Mutating a minibinder against a Bacteroides DUF1983 domain-containing protein

The site on this target, a DUF1983 domain-containing protein from Bacteroides, poses a mixed chemical problem. Its strands and loops offer backbone groups that need hydrogen-bond partners, while hydrophobic side chains lie among lysines and arginines. A binder has to pair with the backbone and cover the nonpolar surface while accommodating the positive charge around it.

Target sequence: MAGGIIDLGAIGFVDKGTYGSTVKYEFLNFVITDDSCYLSVKDENIGHPVSDTLWWKCIANGKQATEAAKKALLEATRASNATDNLIGAATTADQAATRANASANNADVATAAAEQSAIRADTISGEASKKIVEMDALSKAVAGYINAAPVRMLVSVPVSISTKNKLRQKIGITLFPSYCLKNALYQRISGNSVDADPSGNLAILGTGKSTFYVIPTQNTELWQKVDVTIRTPLIRLTGNGKIRLNGSKIRIV

Starting 90-residue minibinder: SDRTDREVRAVIEATMEALGIEGSYDVDIEEDGDQLEIDLEFEPDGVVDEDDPDDDDPNKPTDEQVELFLESATIVLQFYKEMWREEKSQ

Co-folded model of the target and the binder:
């Protein structure tokens, strides 16, 4: 911009008031005497009268000129300070912009990574779903000729059955994998309180415990012994019974 | 996992079939390391009307029958959790 301008940084013109011969003045101090304003042109200016042009420059004569010169020097000092503040503010703004750009770039990288992870998850989920459907279809097709052999069995029986129970009860089984056909033999080995038909449906004959072998026909090594207990009805007192309209919630620990 | 969800539902449905009880259920399954948390909510079909003298309707489960279902389901699902945990430790 301006070539040859020497920027000396902050300009510090200092009003030192009325001249005193015993006062040490520094560069750019200014004093007033005889209604004229004198500027010190050197540091360590002590004992030199204002008429000494090696040490003082008269910058205004008379009262009005002196006040105008004083005002101009003070304004120059204010302008210099304001420039330093603007430079500081510009530096701060530039650093903030740099950080904002870095943060935006980091967010873009994170977004791209998240999008790639979502795509991979969707692909894997889709492939897994297709394989599950294919395995289920194949299992059903093979079951028409060769029933899939279970590897585990769980047996579901009522803990205890009332002689007044009106719902159809049975010995239930769950075979694993869950697509295995539910084929089992139900063989009573003790007791005479209940019979089971070939589907596991229970016929109540009396009170007491009956014990059954439950034998999955496609893997007889998984057999289990289960007890079915038939009891008399419990006496129930009404009066503060509560009707459940929405069912019950339990947690299995 | 989809496998665990299907197996837990199969156990619940087998238990409903075993007890001859019909209703709606909702199950929430959480897998946390070697822990399996199962929350089961069951709503039997129908509402038992205390003013209805025909409470002996075989299609409406009693409170006792619902309690028996919940007790039985708890037992079988605890066995399932043991099986599940053993499979995870292999």
């Amino acid at each position: 911009m301006a070539g040859g301008i020497i920027d000396l940084g902050a300009i510090g013109f200092v009003d030192k008031g009325t001249y005193g011969s015993t006062v040490k003045y520094e560069f750019l101090n200014f004093v007033i005497t005889d209604d004229s304003c004198y500027l010190s042109v050197k540091d360590e200016n002590i004992g030199h009268p204002v008429s000494d042009t090696l040490w003082w420059k008269c910058i205004a004569n008379g009262k009005q000129a002196t006040e105008a010169a004083k005002k101009a020097l003070l304004e120059a000092t204010r302008a210099s300070n304001a420039t330093d503040n603007l430079i500081g503010a510009a530096t701060t703004a530039d650093q903030a912009a740099t950080r904002a750009n870095a943060s935006a770039n980091n967010a873009d990288v994170a977004t791209a990574a998240a999008e790639q992870s979502a795509i991979r998850a969707d692909t894997i989920s889709g492939e897994a779903s297709k394989k599950i459907v294919e395995m289920d279809a194949l299992s059903k097709a093979v079951a028409g000729y060769i029933n899939a052999a279970p590897v585990r069995m769980l047996v579901s029986v009522p803990v205890s059955i009332s002689t007044k129970n009106k719902l159809r009860q049975k010995i239930g089984i769950t075979l694993f994998p869950s697509y295995c056909l539910k084929n089992a033999l139900y063989q009573r080995i003790s007791g005479n309180s209940v019979d089971a038909d070939p589907s596991g449906n229970l016929a109540i004959l009396g009170t007491g415990k009956s014990t059954f072998y439950v034998i999955p026909t496609q893997n007889t090594e998984l057999w289990q012994k289960v007890d079915v207990t038939i009891r008399t009805p419990l006496i129930r007192l009404t009066g503060n019974g509560k009707i459940r309209l929405n069912g019950s919630k339990i947690r299995i620990v | 996992s989809d496998r665990t969800d299907r197996e837990v539902r199969a156990v619940i449905e087998a238990t409903m079939e075993a007890l001859g009880i019909e209703g709606s259920y909702d199950v929430d399954i959480e897998e946390d390391g070697d822990q399996l948390e199962i929350d089961l909510e069951f709503e039997p079909d129908g509402v038992v009307d205390e003013d209805d003298p025909d409470d002996d309707d075989p299609n409406k489960p009693t409170d006792e029958q619902v309690e028996l279902f919940l007790e039985s389901a708890t037992i079988v699902l605890q066995f399932y959790k043991e099986m599940w945990r053993e499979e995870k430790s292999q």

The binder meets the site mainly through helix 1, strand 2 and helix 2. Every structure here, like every gain, loss or tie, is a computational estimate rather than a measurement. Each round mutates the template, meaning the best design so far. Residues belong to the binder unless identified as the target's.

Round 1. With L19R, predicted binding drops sharply. In the template, L19 of helix 1 rests against target P158 and makes a backbone hydrogen bond to target Q169. The arginine variant cannot be placed reliably. A plausible cause is the arrival of a long, positive side chain near target R168 and K170. The starting design remains the template.

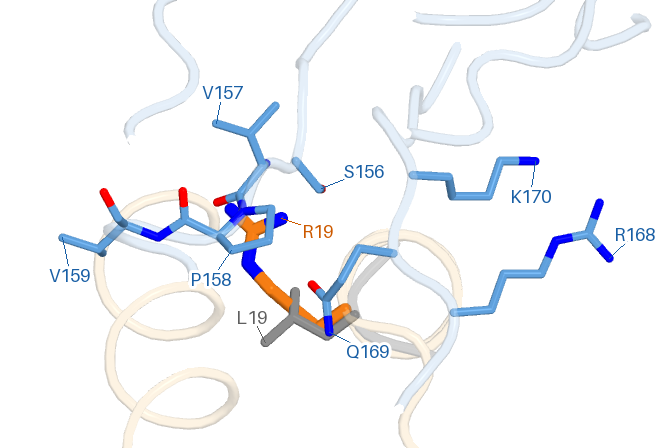
L19R overlaid on the template's pose near target P158, R168, Q169 and K170, with the old side chain gray, the new one orange and target residues blue. These views use one predicted model apiece and draw its polar contacts as dashes; the text goes by what most predictions agree on, which may be fewer bonds.

Round 2. A18D underperforms the template by a wide margin in the model. A18, in helix 1, fits against target S156 and K170 and shares a backbone hydrogen bond with the latter. With aspartate, no dependable binding arrangement emerges. So close an approach probably leaves little room for a larger, charged group that needs water around it. Alanine stays.

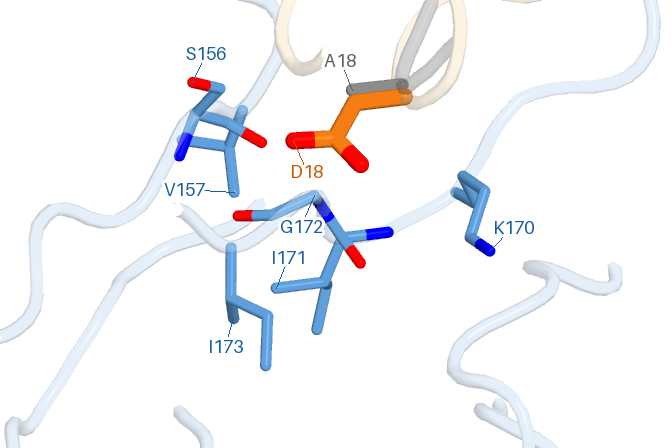
A18D overlaid on the template's pose, beside target S156, K170 and G172.

Round 3. L19F raises this binder's predicted affinity greatly. Phenylalanine keeps leucine's contact with target P158 and the backbone hydrogen bond to target Q169. Elsewhere, E37 gains a salt bridge with target R251, while A18 stops packing against target K170, G20 loses its backbone bond to target R168, and D56 loses its salt bridge with target K166. The ring may suit the proline surface, but the contacts do not explain so large a gain. L19F enters the template.

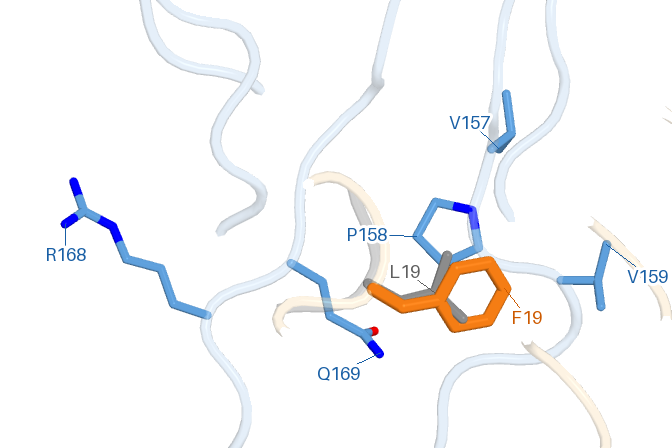
L19F beside target V157, P158 and Q169.

Round 4. As for L40V, the binder is expected to bind about as well as before. This strand 2 position retains its backbone pairing with target I250, and valine adds packing against that residue. F19 reaches target V157 and D63 forms a salt bridge with target R244, but L68 leaves target V159. These shifts bring no net benefit, so L40 stays.

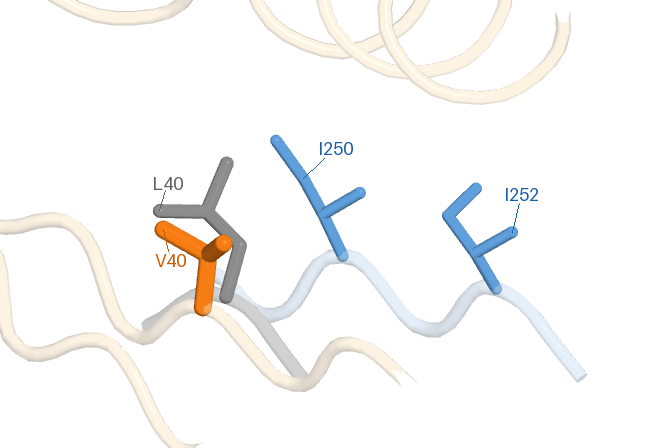
L40V with target I250 and I252.

Round 5. Computed binding strength for T15Q seems level with the template. Both threonine and glutamine at this helix 1 position touch target S156 and hydrogen-bond to it, although V76 loses contact with that serine in the variant. Glutamine apparently fills the same polar role. The template keeps T15.

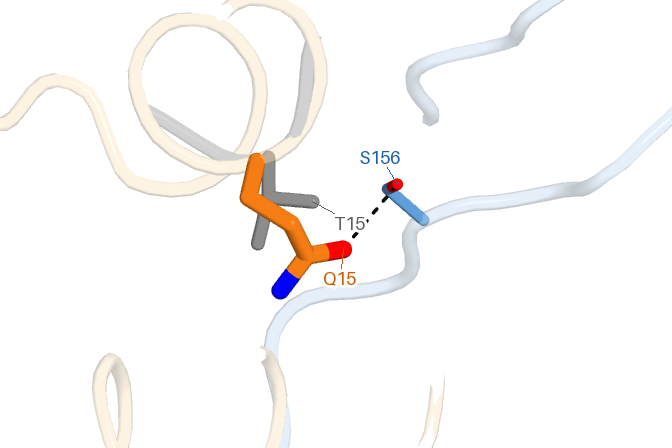
T15Q beside target S156.

Round 6. The modelled interaction of P58Y + M83W loses much of its strength against the template. Loop residue P58 only grazes target K166 and L167, and tyrosine finds no lasting partner. In helix 2, W83 covers target R152 and F176 as methionine does. F19 picks up target V157, and L68 lets go of target V159. The contacts do not account for the size of the loss, and neither mutation can be blamed alone. Both are dropped.

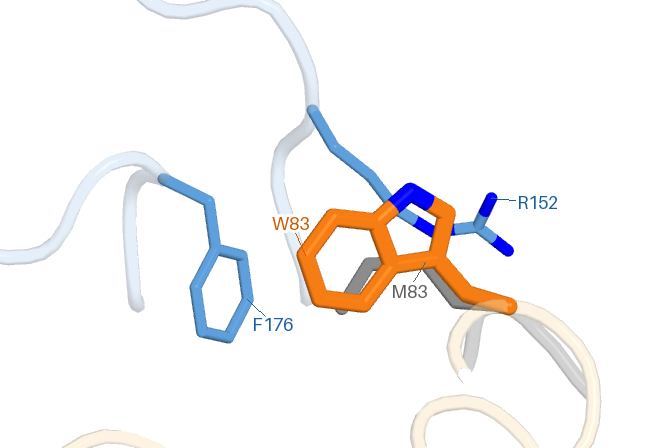
M83W with target R152 and F176.

Round 7. With D49Q, binding drops, per the model. Neither side chain at this loop position holds a persistent target contact. Elsewhere, A18, F19 and D56 gain contacts with target K170, V157 and K166 respectively, while L68 loses target V159. Removing a negative charge may weaken long-range attraction to this basic site, though direct contacts leave the result unexplained. D49 stays.

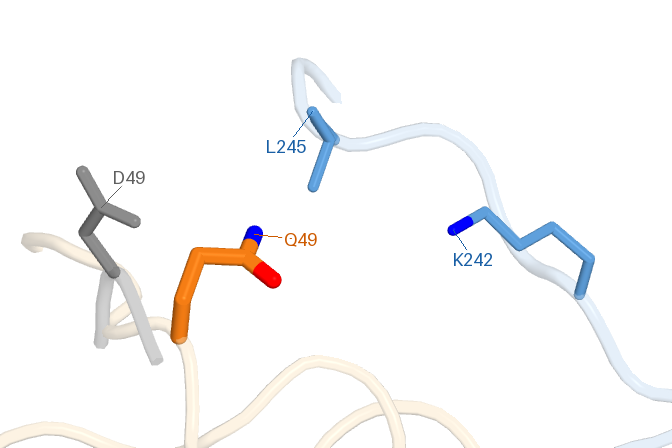
D49Q shown with target K242 and L245.

Round 8. F19N + E64D outperforms the template in predicted binding. Asparagine preserves the packing against target P158 and the backbone hydrogen bond to target Q169, so these need no aromatic ring. In helix 2, E64 brushes target L234, whereas the shorter aspartate has no stable partner. E71 gains contact with target V159. These small changes offer no clear explanation, and the credit cannot be divided. Both mutations enter the template.

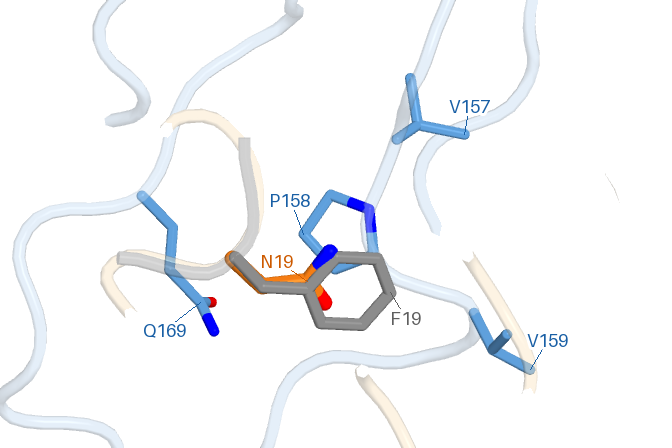
F19N beside target V157, P158, V159 and Q169.

Round 9. E41R leaves predicted affinity essentially unchanged. On strand 2, glutamate lies against target K249, while arginine only skims target S248 and K249. The salt bridge from E87 to target R152 also disappears. Tolerance of a charge reversal suggests that this side chain contributes little. The template keeps E41.

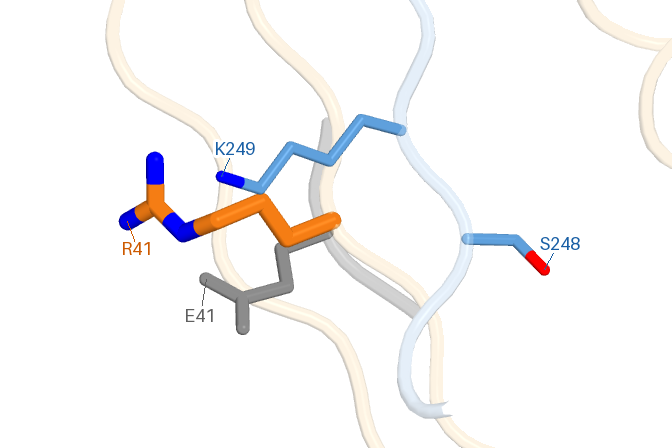
E41R with target S248 and K249.

Round 10. As for Q65W + E71V, the binder ends up binding far worse in the model. Both positions lie in helix 2. Q65 hydrogen-bonds to target N165 and leans on target L167; tryptophan touches both but lacks the hydrogen bond. Valine maintains position 71's contact with target V159, and E87 loses its salt bridge with target R152. The missing hydrogen bond, added bulk or lost negative charge could each matter. Neither mutation is kept.

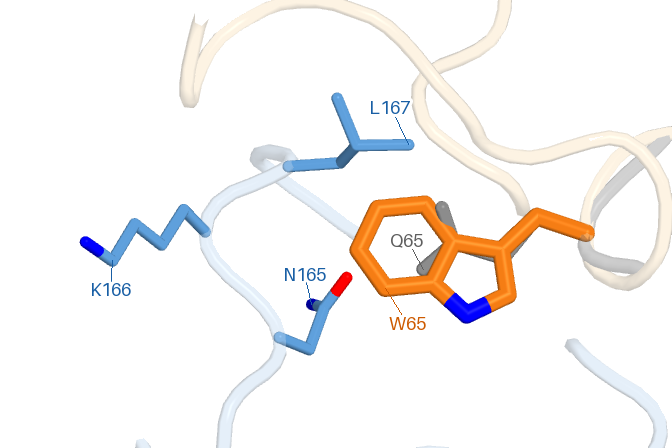
Q65W near target N165, K166 and L167, with the template overlaid on the variant's pose.

Round 11. Predicted binding strength for E67Y seems on a par with the template. E67, in helix 2, has no consistent target contact, whereas tyrosine reaches target I243. The E87 salt bridge with target R152 is again lost, perhaps offsetting the new packing. The template is unchanged.

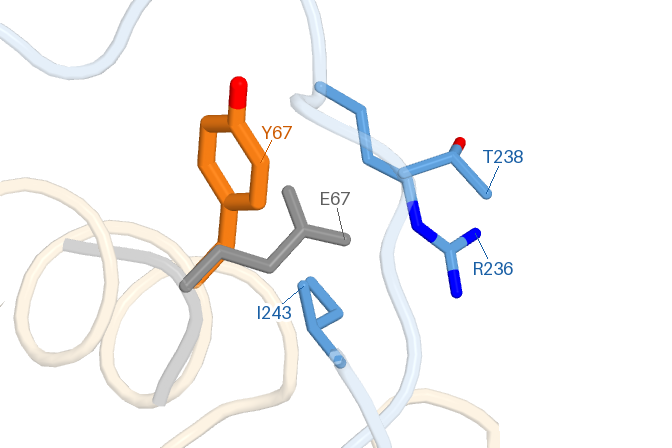
E67Y with target R236, T238 and I243.

Round 12. The computed interaction of L40F keeps roughly the template's strength. Phenylalanine, like leucine, packs against target I250 and pairs with its backbone, while T74 loses contact with target I252. Together with L40V, this suggests that the strand pairing accepts hydrophobic side chains of quite different sizes. L40 stays.

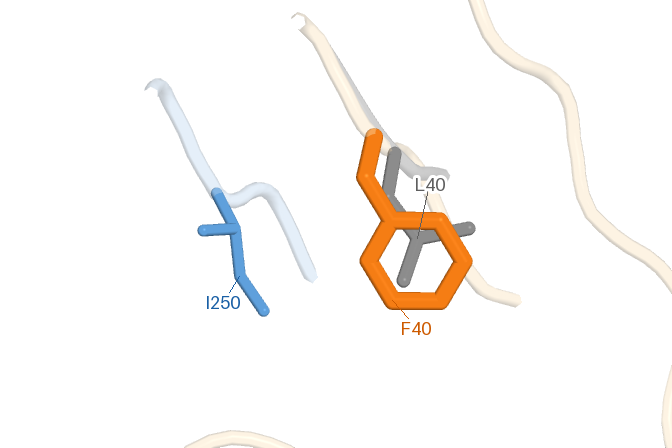
L40F beside target I250.

Round 13. With L68V, modelled binding holds steady. Leucine in helix 2 contacts target V159, and valine touches both target P158 and V159. S72 also gains a hydrogen bond to the backbone of target V159. A smaller hydrophobic residue appears sufficient, but the extra contacts bring no clear advantage. L68 stays.

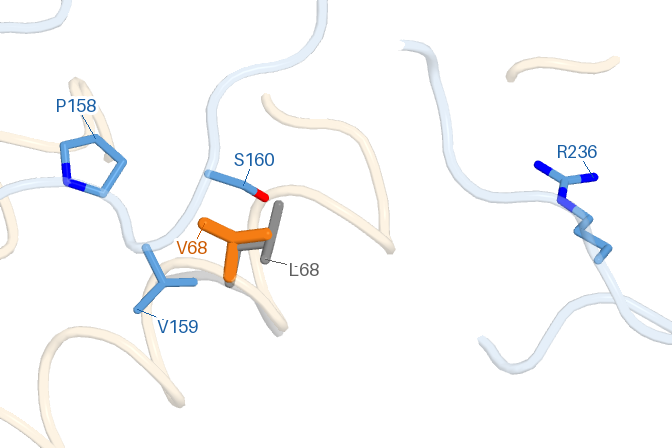
L68V near target P158, V159 and S160.

Round 14. L68D + V76N is predicted to underperform the template. D68 still touches target V159. Further along helix 2, N76 keeps valine's contacts with target L154 and S156 and adds a hydrogen bond to the serine, while T15 loses both its bond and its packing there. V11 shifts from target T174 to target L154, which F79 also engages, and D64 gains a salt bridge with target R236. Placing polar groups against nonpolar surface may cost more than these additions repay, though the two mutations are not separated. Both are dropped.

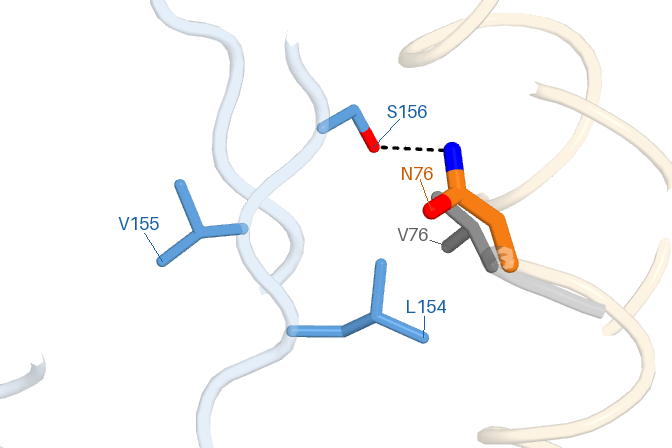
V76N with target L154, V155 and S156.

Round 15. F79H keeps the expected affinity about the same. Either ring at this helix 2 position makes only glancing contact with target L154, and no other contacts change. The position appears peripheral, and the template retains F79.

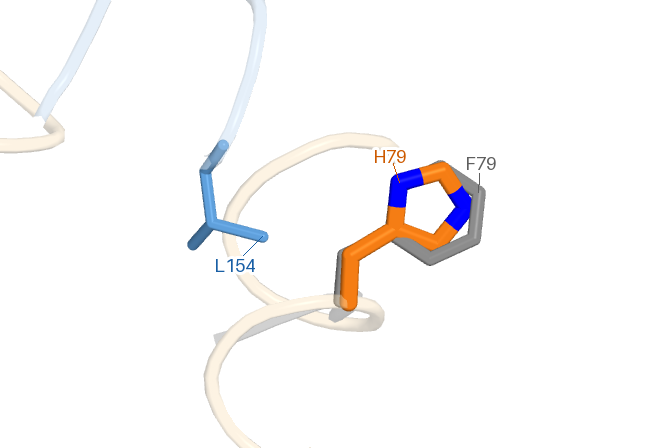
F79H beside target L154.

Round 16. As for T15F, predicted binding ends up far worse. Phenylalanine touches target S156 and V159 but cannot supply threonine's side-chain hydrogen bond. V11 gains target L154, yet helix 2 loses E71's packing against target V159, V76's against target L154, and S72's hydrogen bond to the backbone of target V157. Since glutamine is tolerated, the likely trouble is a rigid, nonpolar ring that removes a polar contact and crowds its neighbours. T15 stays.

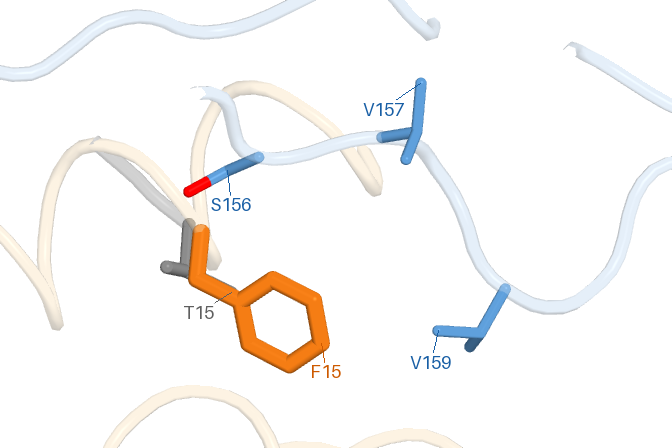
T15F with target S156, V157 and V159.

Round 17. Computed binding strength for E67R + L68D seems far lower than for the template. Beforehand, E67 has no regular partner and L68 sits against target V159; afterwards, the binder's placement is too uncertain to assign contacts. Aspartate may suit that hydrophobic surface poorly, and arginine may be repelled by target R231 and R236. L68D appears in two losing pairs but never alone, so its role remains an inference. Neither mutation is kept.

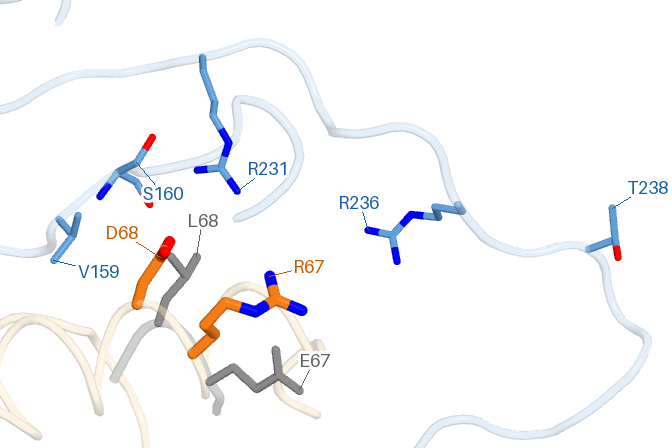
E67R + L68D with target V159, S160, R231, R236 and T238.

The best design is the round 8 template, which differs from the start by L19N + E64D. It is predicted to bind far better than the start, and its interface is modelled with confidence.

Final sequence: SDRTDREVRAVIEATMEANGIEGSYDVDIEEDGDQLEIDLEFEPDGVVDEDDPDDDDPNKPTDDQVELFLESATIVLQFYKEMWREEKSQ

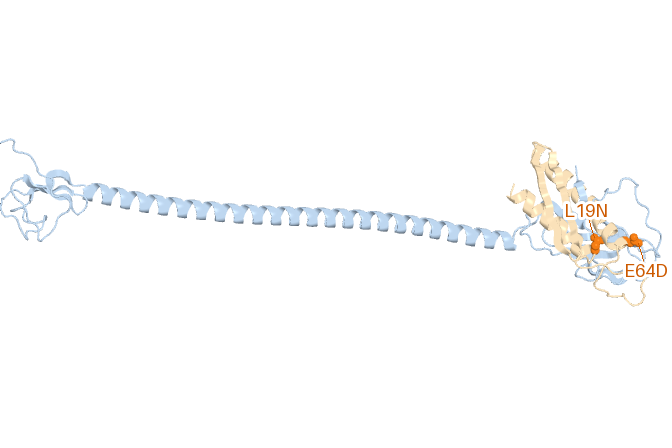
The final complex, with the target pale blue, the binder pale orange, and the changed side chains N19 and D64 as orange spheres.

The predictions favor a binder whose strand 2 pairs through the backbones of I38, L40 and F42 with target I252, I250 and S248. Valine, leucine and phenylalanine all serve at position 40. Helix 1 does best with a small residue at 18 and a hydrogen-bonding one at 15, facing target S156. At 19, against target P158, phenylalanine is preferred to leucine, and asparagine does better still when accompanied by D64.

Helix 2 supplies nonpolar cover: leucine or valine at 68 meets target V159, while V76, Y80 and M83 cover the patch around target L154 and F176. Polar contacts complete the modelled interface, with Q65 bonding to target N165, E37 and D39 pairing with target R251, and E86 and E87 with target R152. Positions 41, 67 and 79 each tolerate the single mutation tried.

The predictions disfavor arginine at 19, aspartate at 18, phenylalanine at 15 and glutamine in place of D49. They also argue against P58Y + M83W, Q65W + E71V, L68D + V76N and E67R + L68D, each judged only as a pair.